Side-chain replacements in a minibinder against a clostridial protein

The target was a PD-(D/E)XK endonuclease-like domain-containing protein from Clostridia.

Target sequence: MAKVQFSELWPQLMGLVPVYTRDGVNGTSILLEKNPALFCEVKTKTMLGRLCRTFLIDLRLAHRAYSHICGRRYAVPISLRPGLVMVPVRARTARVKDDGTRAYLVKDKIRKYLPEDRRSNMSGTRIVFVNDTSIVVPHRWSNVREVMVAAELVEREGVKLNGYLVDRIGCEVRENPDSYCCKKCPRRDLCYPEEE

Starting binder sequence: MGFSEEEMEVVQQLSKIALNEEAYRAALEKLSEEEREALKRIVRAYRENPVAWYDAAAQEENRDNIELMKKILKKIQ

All structures and changes in binding described here were computed, and none was checked by measurement.

Design 1. The binder received glutamate in place of both Met1 and Phe3, and valine in place of Gln12. In the opening loop, Met1 had grazed target Arg22 and the Phe3 backbone had hydrogen-bonded to it, while Gln12, in helix 1, had rested on target Pro36. Against the reference (the best design so far, here the starting one), this was predicted to be a far poorer binder. No reliable bound structure emerged. Valine suits helices poorly, but no single replacement could be blamed.

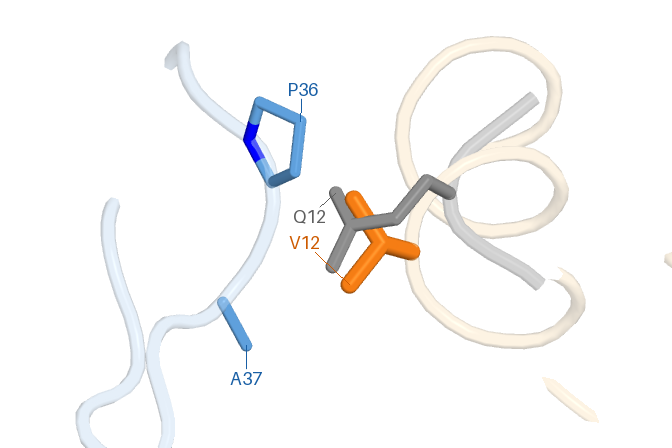
Valine in place of Gln12 near target Pro36 and Ala37, with the old side chain gray, the new one orange and target residues blue. The close-ups each come from a single predicted structure, whose polar contacts are dashed; the text counts only contacts that most of the models share.

Design 2. Glycine went in place of binder Ala58, a helix 5 residue with no lasting target contact. Predicted binding improved, and this became the reference. Gly58 made no steady contact either, and binder Ala56 stopped packing against target Thr21. The contacts did not explain the gain, though glycine may have let the nearby backbone settle more comfortably.

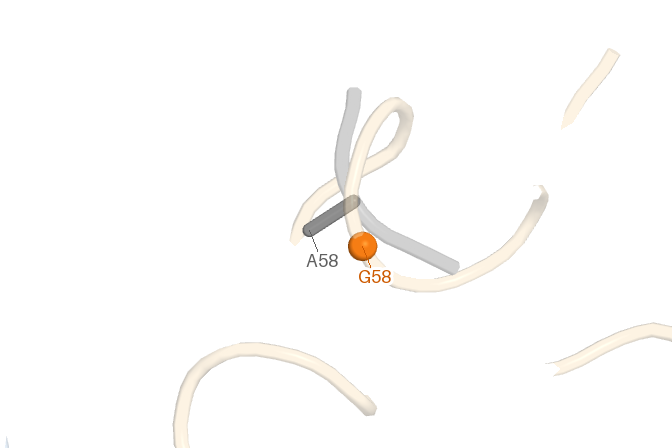
Glycine in place of Ala58, with no target residue close enough to draw.

Design 3. The binder took aspartate in place of Gly2, asparagine in place of Leu19 and isoleucine in place of Arg47. Gly2 had brushed target Arg22, and Leu19, in helix 1, had lain against target Asn35. Arg47, in helix 3, had packed on target Thr133 and shared a backbone hydrogen bond with Ser134. Predicted affinity worsened sharply. The complex could not be modelled with confidence. Losing leucine's nonpolar surface or adding a branched side chain at 47 might have been responsible.

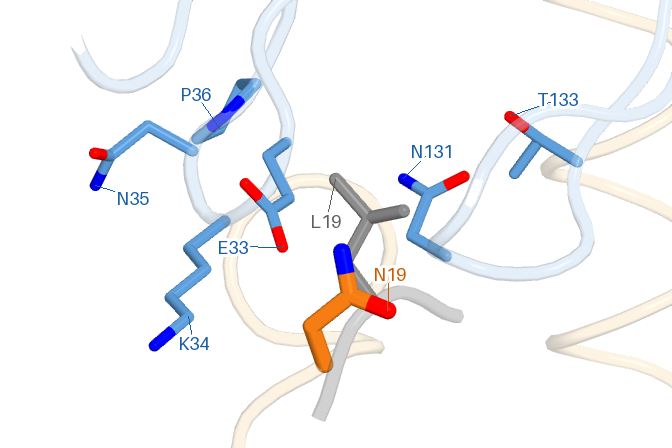
Asparagine in place of Leu19, overlaid on the reference pose, near target Lys34, Asn35 and Pro36.

Design 4. Lysine was put in place of binder Met1, which had only just reached target Arg22. Against the reference, this was predicted to leave a poorer binder. Lys1 gained a hydrogen bond from its backbone to Arg22, but it also brought a positive charge near that arginine, and repulsion may have outweighed the bond.

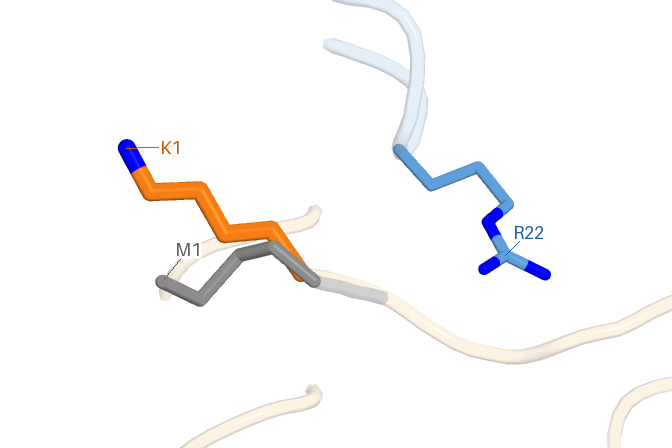
Lysine in place of Met1, beside target Arg22.

Design 5. Binder helix 3 received histidine in place of Arg47 and aspartate in place of Glu48. Arg47 had contacted target Thr133 and Ser134, and the Glu48 backbone had hydrogen-bonded to target Arg126 and Ser134. Modelled binding with the pair worsened. All these contacts survived, and the His47 backbone added another bond to Ser134, so the contacts gave no clear cause. Both new side chains are shorter and less inclined to form helix, which may have mattered.

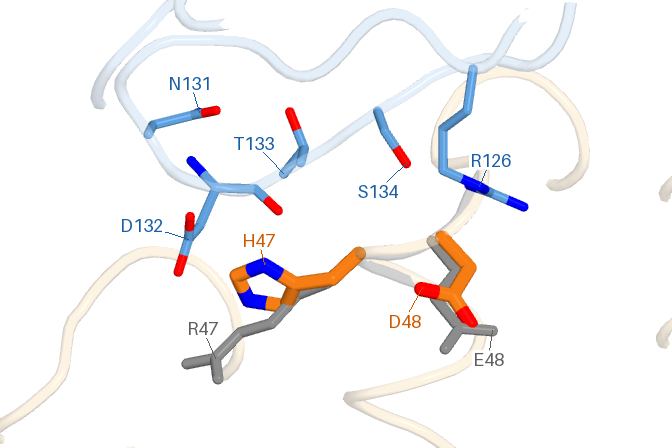
Histidine and aspartate in place of Arg47 and Glu48, near target Arg126, Thr133 and Ser134.

Design 6. Glutamate went in place of binder Gln12, which had rested on target Pro36, and phenylalanine in place of Met69, which had no steady target contact from helix 5. Predicted affinity was roughly maintained, and the reference stayed. Glu12 still met Pro36, and Phe69 found no partner on the target. Glutamate has nearly the shape of glutamine, so it probably offered the proline ring a similar surface.

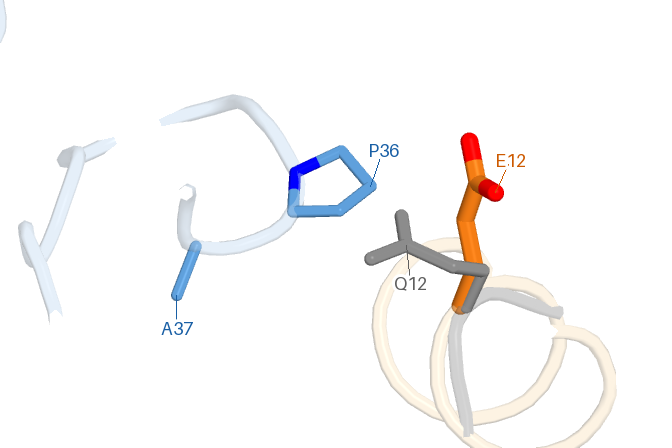
Glutamate in place of Gln12, near target Pro36 and Ala37.

Design 7. Phenylalanine was put in place of Val51, in binder helix 4, which had nestled against Val17 and Leu31 on the target's strands. Compared with the reference, the result was predicted to be a much poorer binder. It had no dependable docked position. The nonpolar patch apparently had room for valine but not for an aromatic ring, so hydrophobicity alone was not enough.

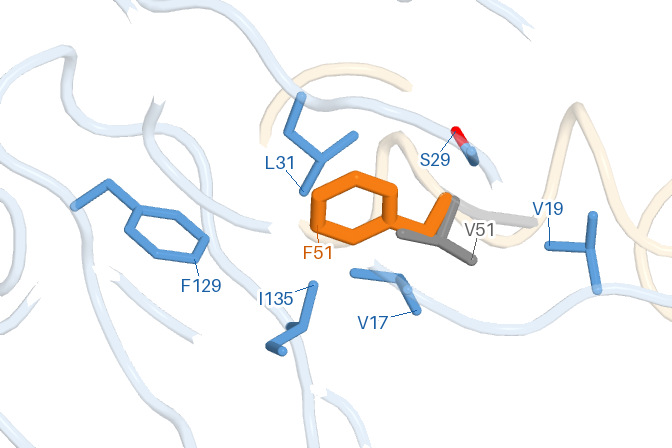
Phenylalanine in place of Val51, overlaid on the reference pose, among target residues including Val17, Val19 and Leu31.

Design 8. Tryptophan went in place of binder Asp55, in the loop between helices 4 and 5. The aspartate had packed against target Val19 and hydrogen-bonded to the backbone of Tyr20. Computed binding worsened greatly, and no trustworthy complex was obtained. Tryptophan cannot accept a hydrogen bond as a carboxylate does, and its bulk probably crowded the target strand.

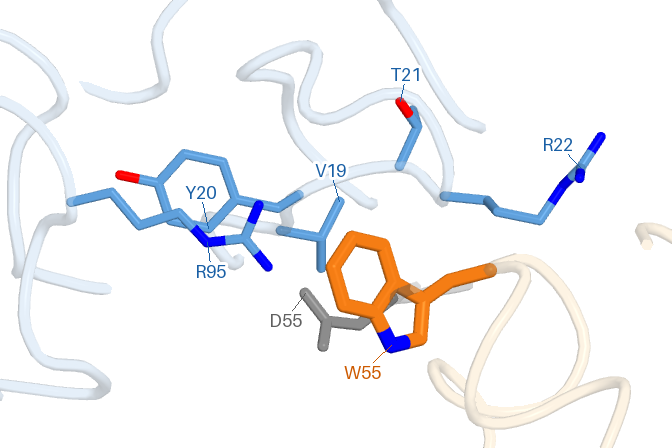
Tryptophan in place of Asp55, near target Val19, Tyr20 and Thr21.

Design 9. The binder took glutamine in place of Asp55, the residue that had touched target Val19 and bonded to the Tyr20 backbone. Predicted affinity fell steeply. Again the binder could not be placed with confidence. Glutamine can accept a hydrogen bond, but it is neutral and one carbon longer, suggesting that the site needed aspartate's charge, its short reach or both.

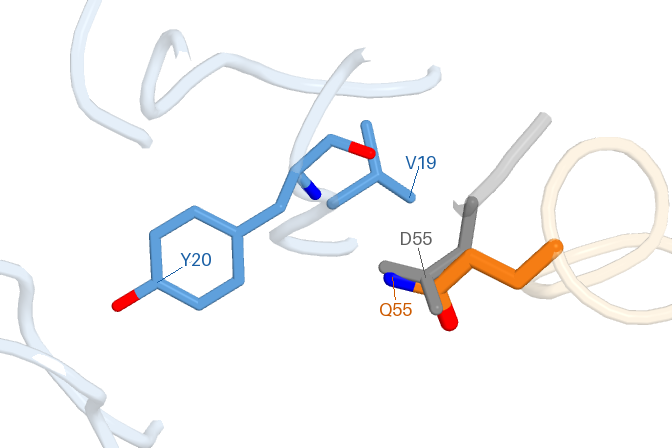
Glutamine in place of Asp55, overlaid on the reference pose, beside target Val19 and Tyr20.

Design 10. Phenylalanine went in place of Tyr54, in binder helix 4, which had leaned on target Ala37. Against the reference, this was predicted to yield a poorer binder. Phe54 kept the Ala37 contact and added one with target Phe39, so the contacts did not account for the loss. The missing hydroxyl may have suited a partly water-exposed position.

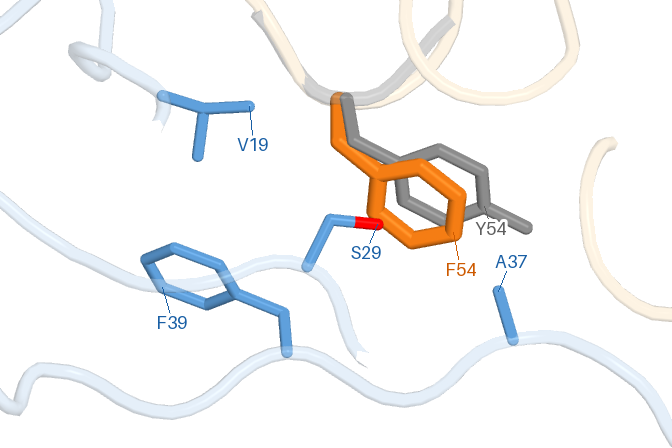
Phenylalanine in place of Tyr54, near target Ala37 and Phe39.

Design 11. The binder received glutamate in place of Asp55 and glycine in place of Ala56. Both old residues had hydrogen-bonded to the target Tyr20 backbone, Ala56 through its own backbone at the start of helix 5, and Asp55 had also touched target Val19. Binding was predicted to worsen severely, with no convincing bound arrangement. Glutamate kept the charge but added length, consistent with a need for a short side chain at 55. Glycine could also have loosened the backbone pairing.

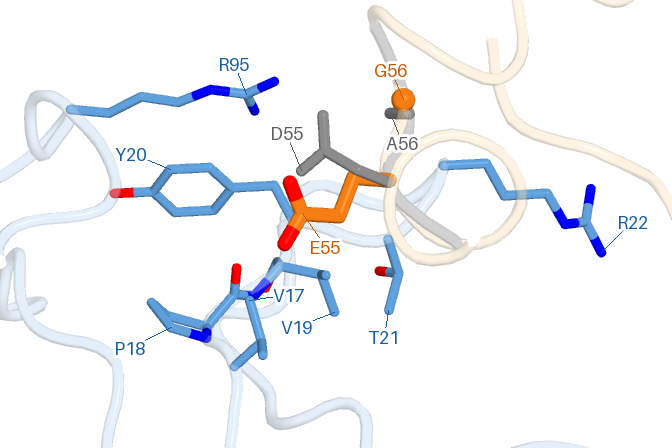
Glutamate and glycine in place of Asp55 and Ala56, overlaid on the reference pose, along target Val19, Tyr20 and Thr21.

Design 12. Binder helix 1 took glutamate in place of Gln12 and alanine in place of Ser15, both of which had packed against target Pro36. Predicted affinity improved, and both replacements entered the new reference. Each position still touched Pro36. Alanine favors helix and offers a nonpolar methyl group to the proline ring. Since Glu12 had been part of a neutral pair in design 6, Ala15 was the likelier contributor, though it was never tried alone.

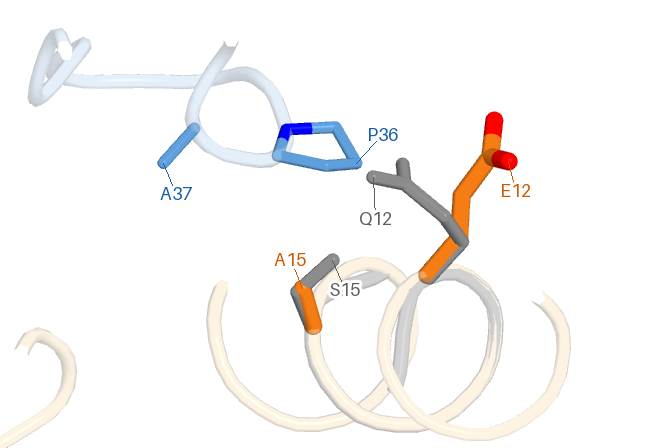
Glutamate and alanine in place of Gln12 and Ser15, near target Pro36 and Ala37.

Design 13. Glutamate went in place of binder Ala57, in helix 5, which had made no consistent target contact. This was predicted to leave binding essentially unchanged from the reference, and it was not kept. Glu57 only skimmed target Arg95. The opposite charges were probably too loosely paired and too exposed to water to add much.

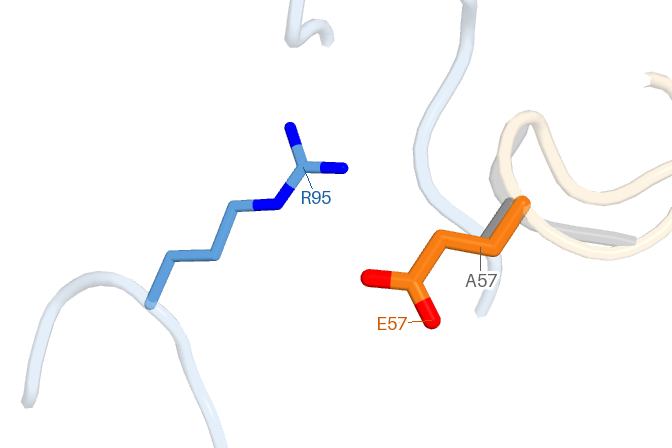
Glutamate in place of Ala57, near target Arg95.

Design 14. The binder received arginine in place of Lys16, methionine in place of Glu48 and phenylalanine in place of Met69. Lys16 had lain on target Pro36, the Glu48 backbone had bonded to target Arg126 and Ser134, and Met69 had lacked a steady contact. Modelled binding improved, and all three were carried into the reference. Arg16 stayed on Pro36, and Phe69 remained outside the interface. Met48 kept the backbone bonds and added packing against Arg126, plausibly along the arginine's nonpolar stem, but its share of the gain was not isolated.

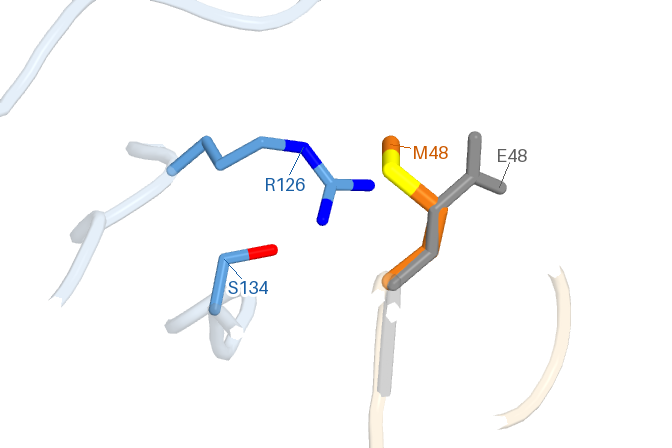
Methionine in place of Glu48, beside target Arg126 and Ser134.

Design 15. Tryptophan went in place of binder Gly2, which had lightly touched target Arg22, and phenylalanine in place of Arg16, which had packed on target Pro36. Predicted affinity dropped substantially, and the reference stood. Trp2 packed against Arg22, but Phe16 lost steady contact with the target. A long, flexible side chain may reach Pro36 better than a rigid ring, although the tryptophan could also have been at fault.

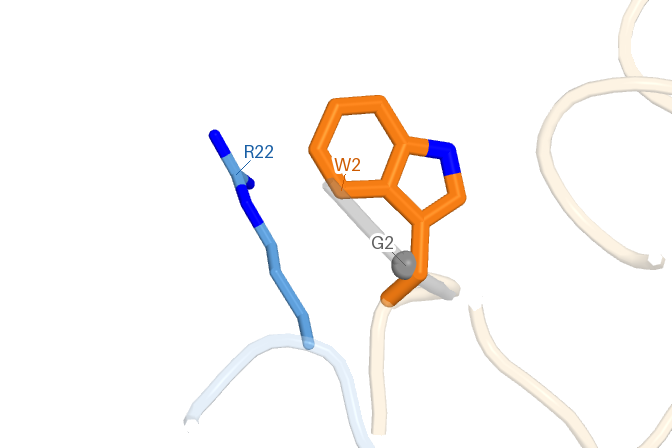
Tryptophan in place of Gly2, beside target Arg22.

Design 16. The binder took histidine in place of Met1, which had grazed target Arg22, and serine in place of Ala56, whose backbone had paired with that of target Tyr20. Against the reference, the pair was predicted to leave a binder of about equal strength, and neither was retained. His1 remained a glancing contact. Ser56 kept the pairing and added hydrogen bonds to the Tyr20 backbone and target Arg95. These may merely have replaced bonds to water.

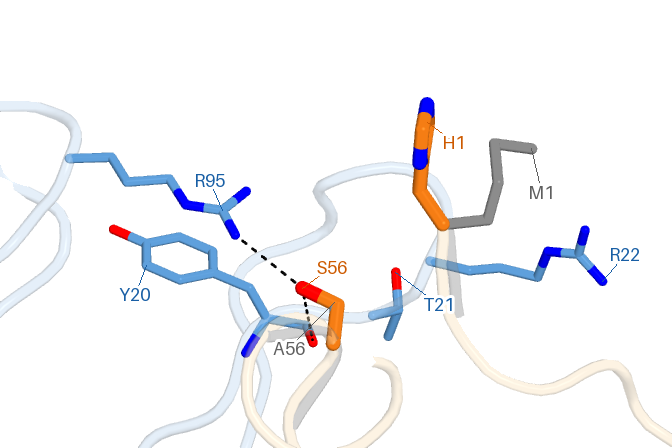
Serine and histidine in place of Ala56 and Met1, near target Tyr20, Arg22 and Arg95.

Design 17. The binder received phenylalanine in place of Glu12, glutamine in place of Leu19 and glutamate in place of Asp64. Glu12 had rested on target Pro36 and Leu19 on target Asn35, while Asp64, in helix 5, had no regular partner on the target. Computed binding worsened markedly. Phe12 still met Pro36, Glu64 made no steady contact, and Gln19 exchanged packing for hydrogen bonds to the backbones of target Leu32 and Asn35. As in design 3, a polar amide at 19 may have been a poor substitute for leucine, though both designs carried other replacements.

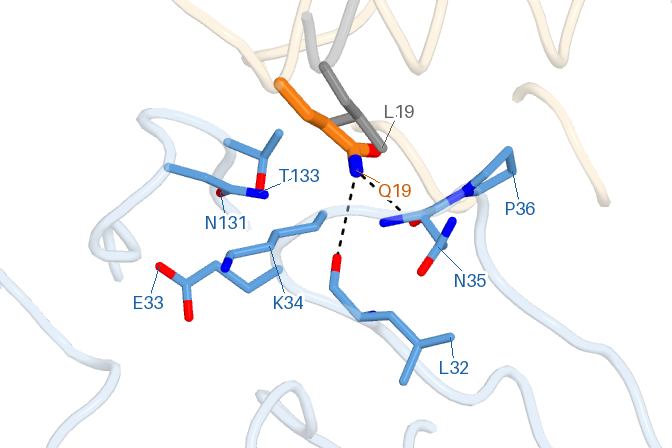
Glutamine in place of Leu19, near target Leu32, Lys34 and Asn35.

Design 14 was the best overall. It carried Glu12, Ala15, Arg16, Met48, Gly58 and Phe69, had a confidently modelled interface, and was predicted to bind far better than the starting design.

Final binder sequence: MGFSEEEMEVVEQLARIALNEEAYRAALEKLSEEEREALKRIVRAYRMNPVAWYDAAGQEENRDNIELFKKILKKIQ

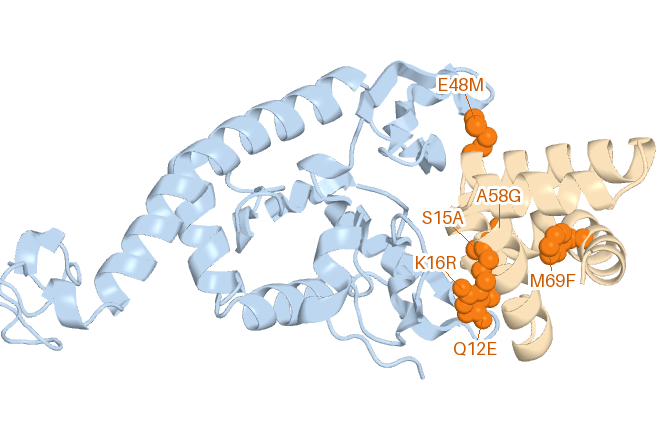
The final complex, with the target pale blue, the binder pale orange and the side chains that differ from the start as orange spheres.

Along the target's strands, the predictions favored a close fit. They called for a compact nonpolar valine at binder position 51 against target Val17 and Leu31, and aspartate at 55 to bond to the target Tyr20 backbone, with a small residue at 56 pairing alongside. Tyrosine was preferred to phenylalanine at 54, beside target Ala37. Binder Arg47 and Pro50 covered target Thr133, while the backbone at 47 and 48 held target Ser134 and Arg126, with long side chains favored at both positions.

On the target's Asn35 and Pro36 loop, the favored binder helix presented glutamate or glutamine at 12, alanine at 15, arginine or lysine at 16 and leucine at 19, although these preferences came from combined replacements. Glycine at 58 helped without a steady contact of its own. The predictions argued against an aromatic ring at 51, longer side chains at 55 and lysine at 1, and more tentatively against a ring at 16 or a polar residue at 19. Extra hydrogen bonds were not, by themselves, a sign of better predicted binding.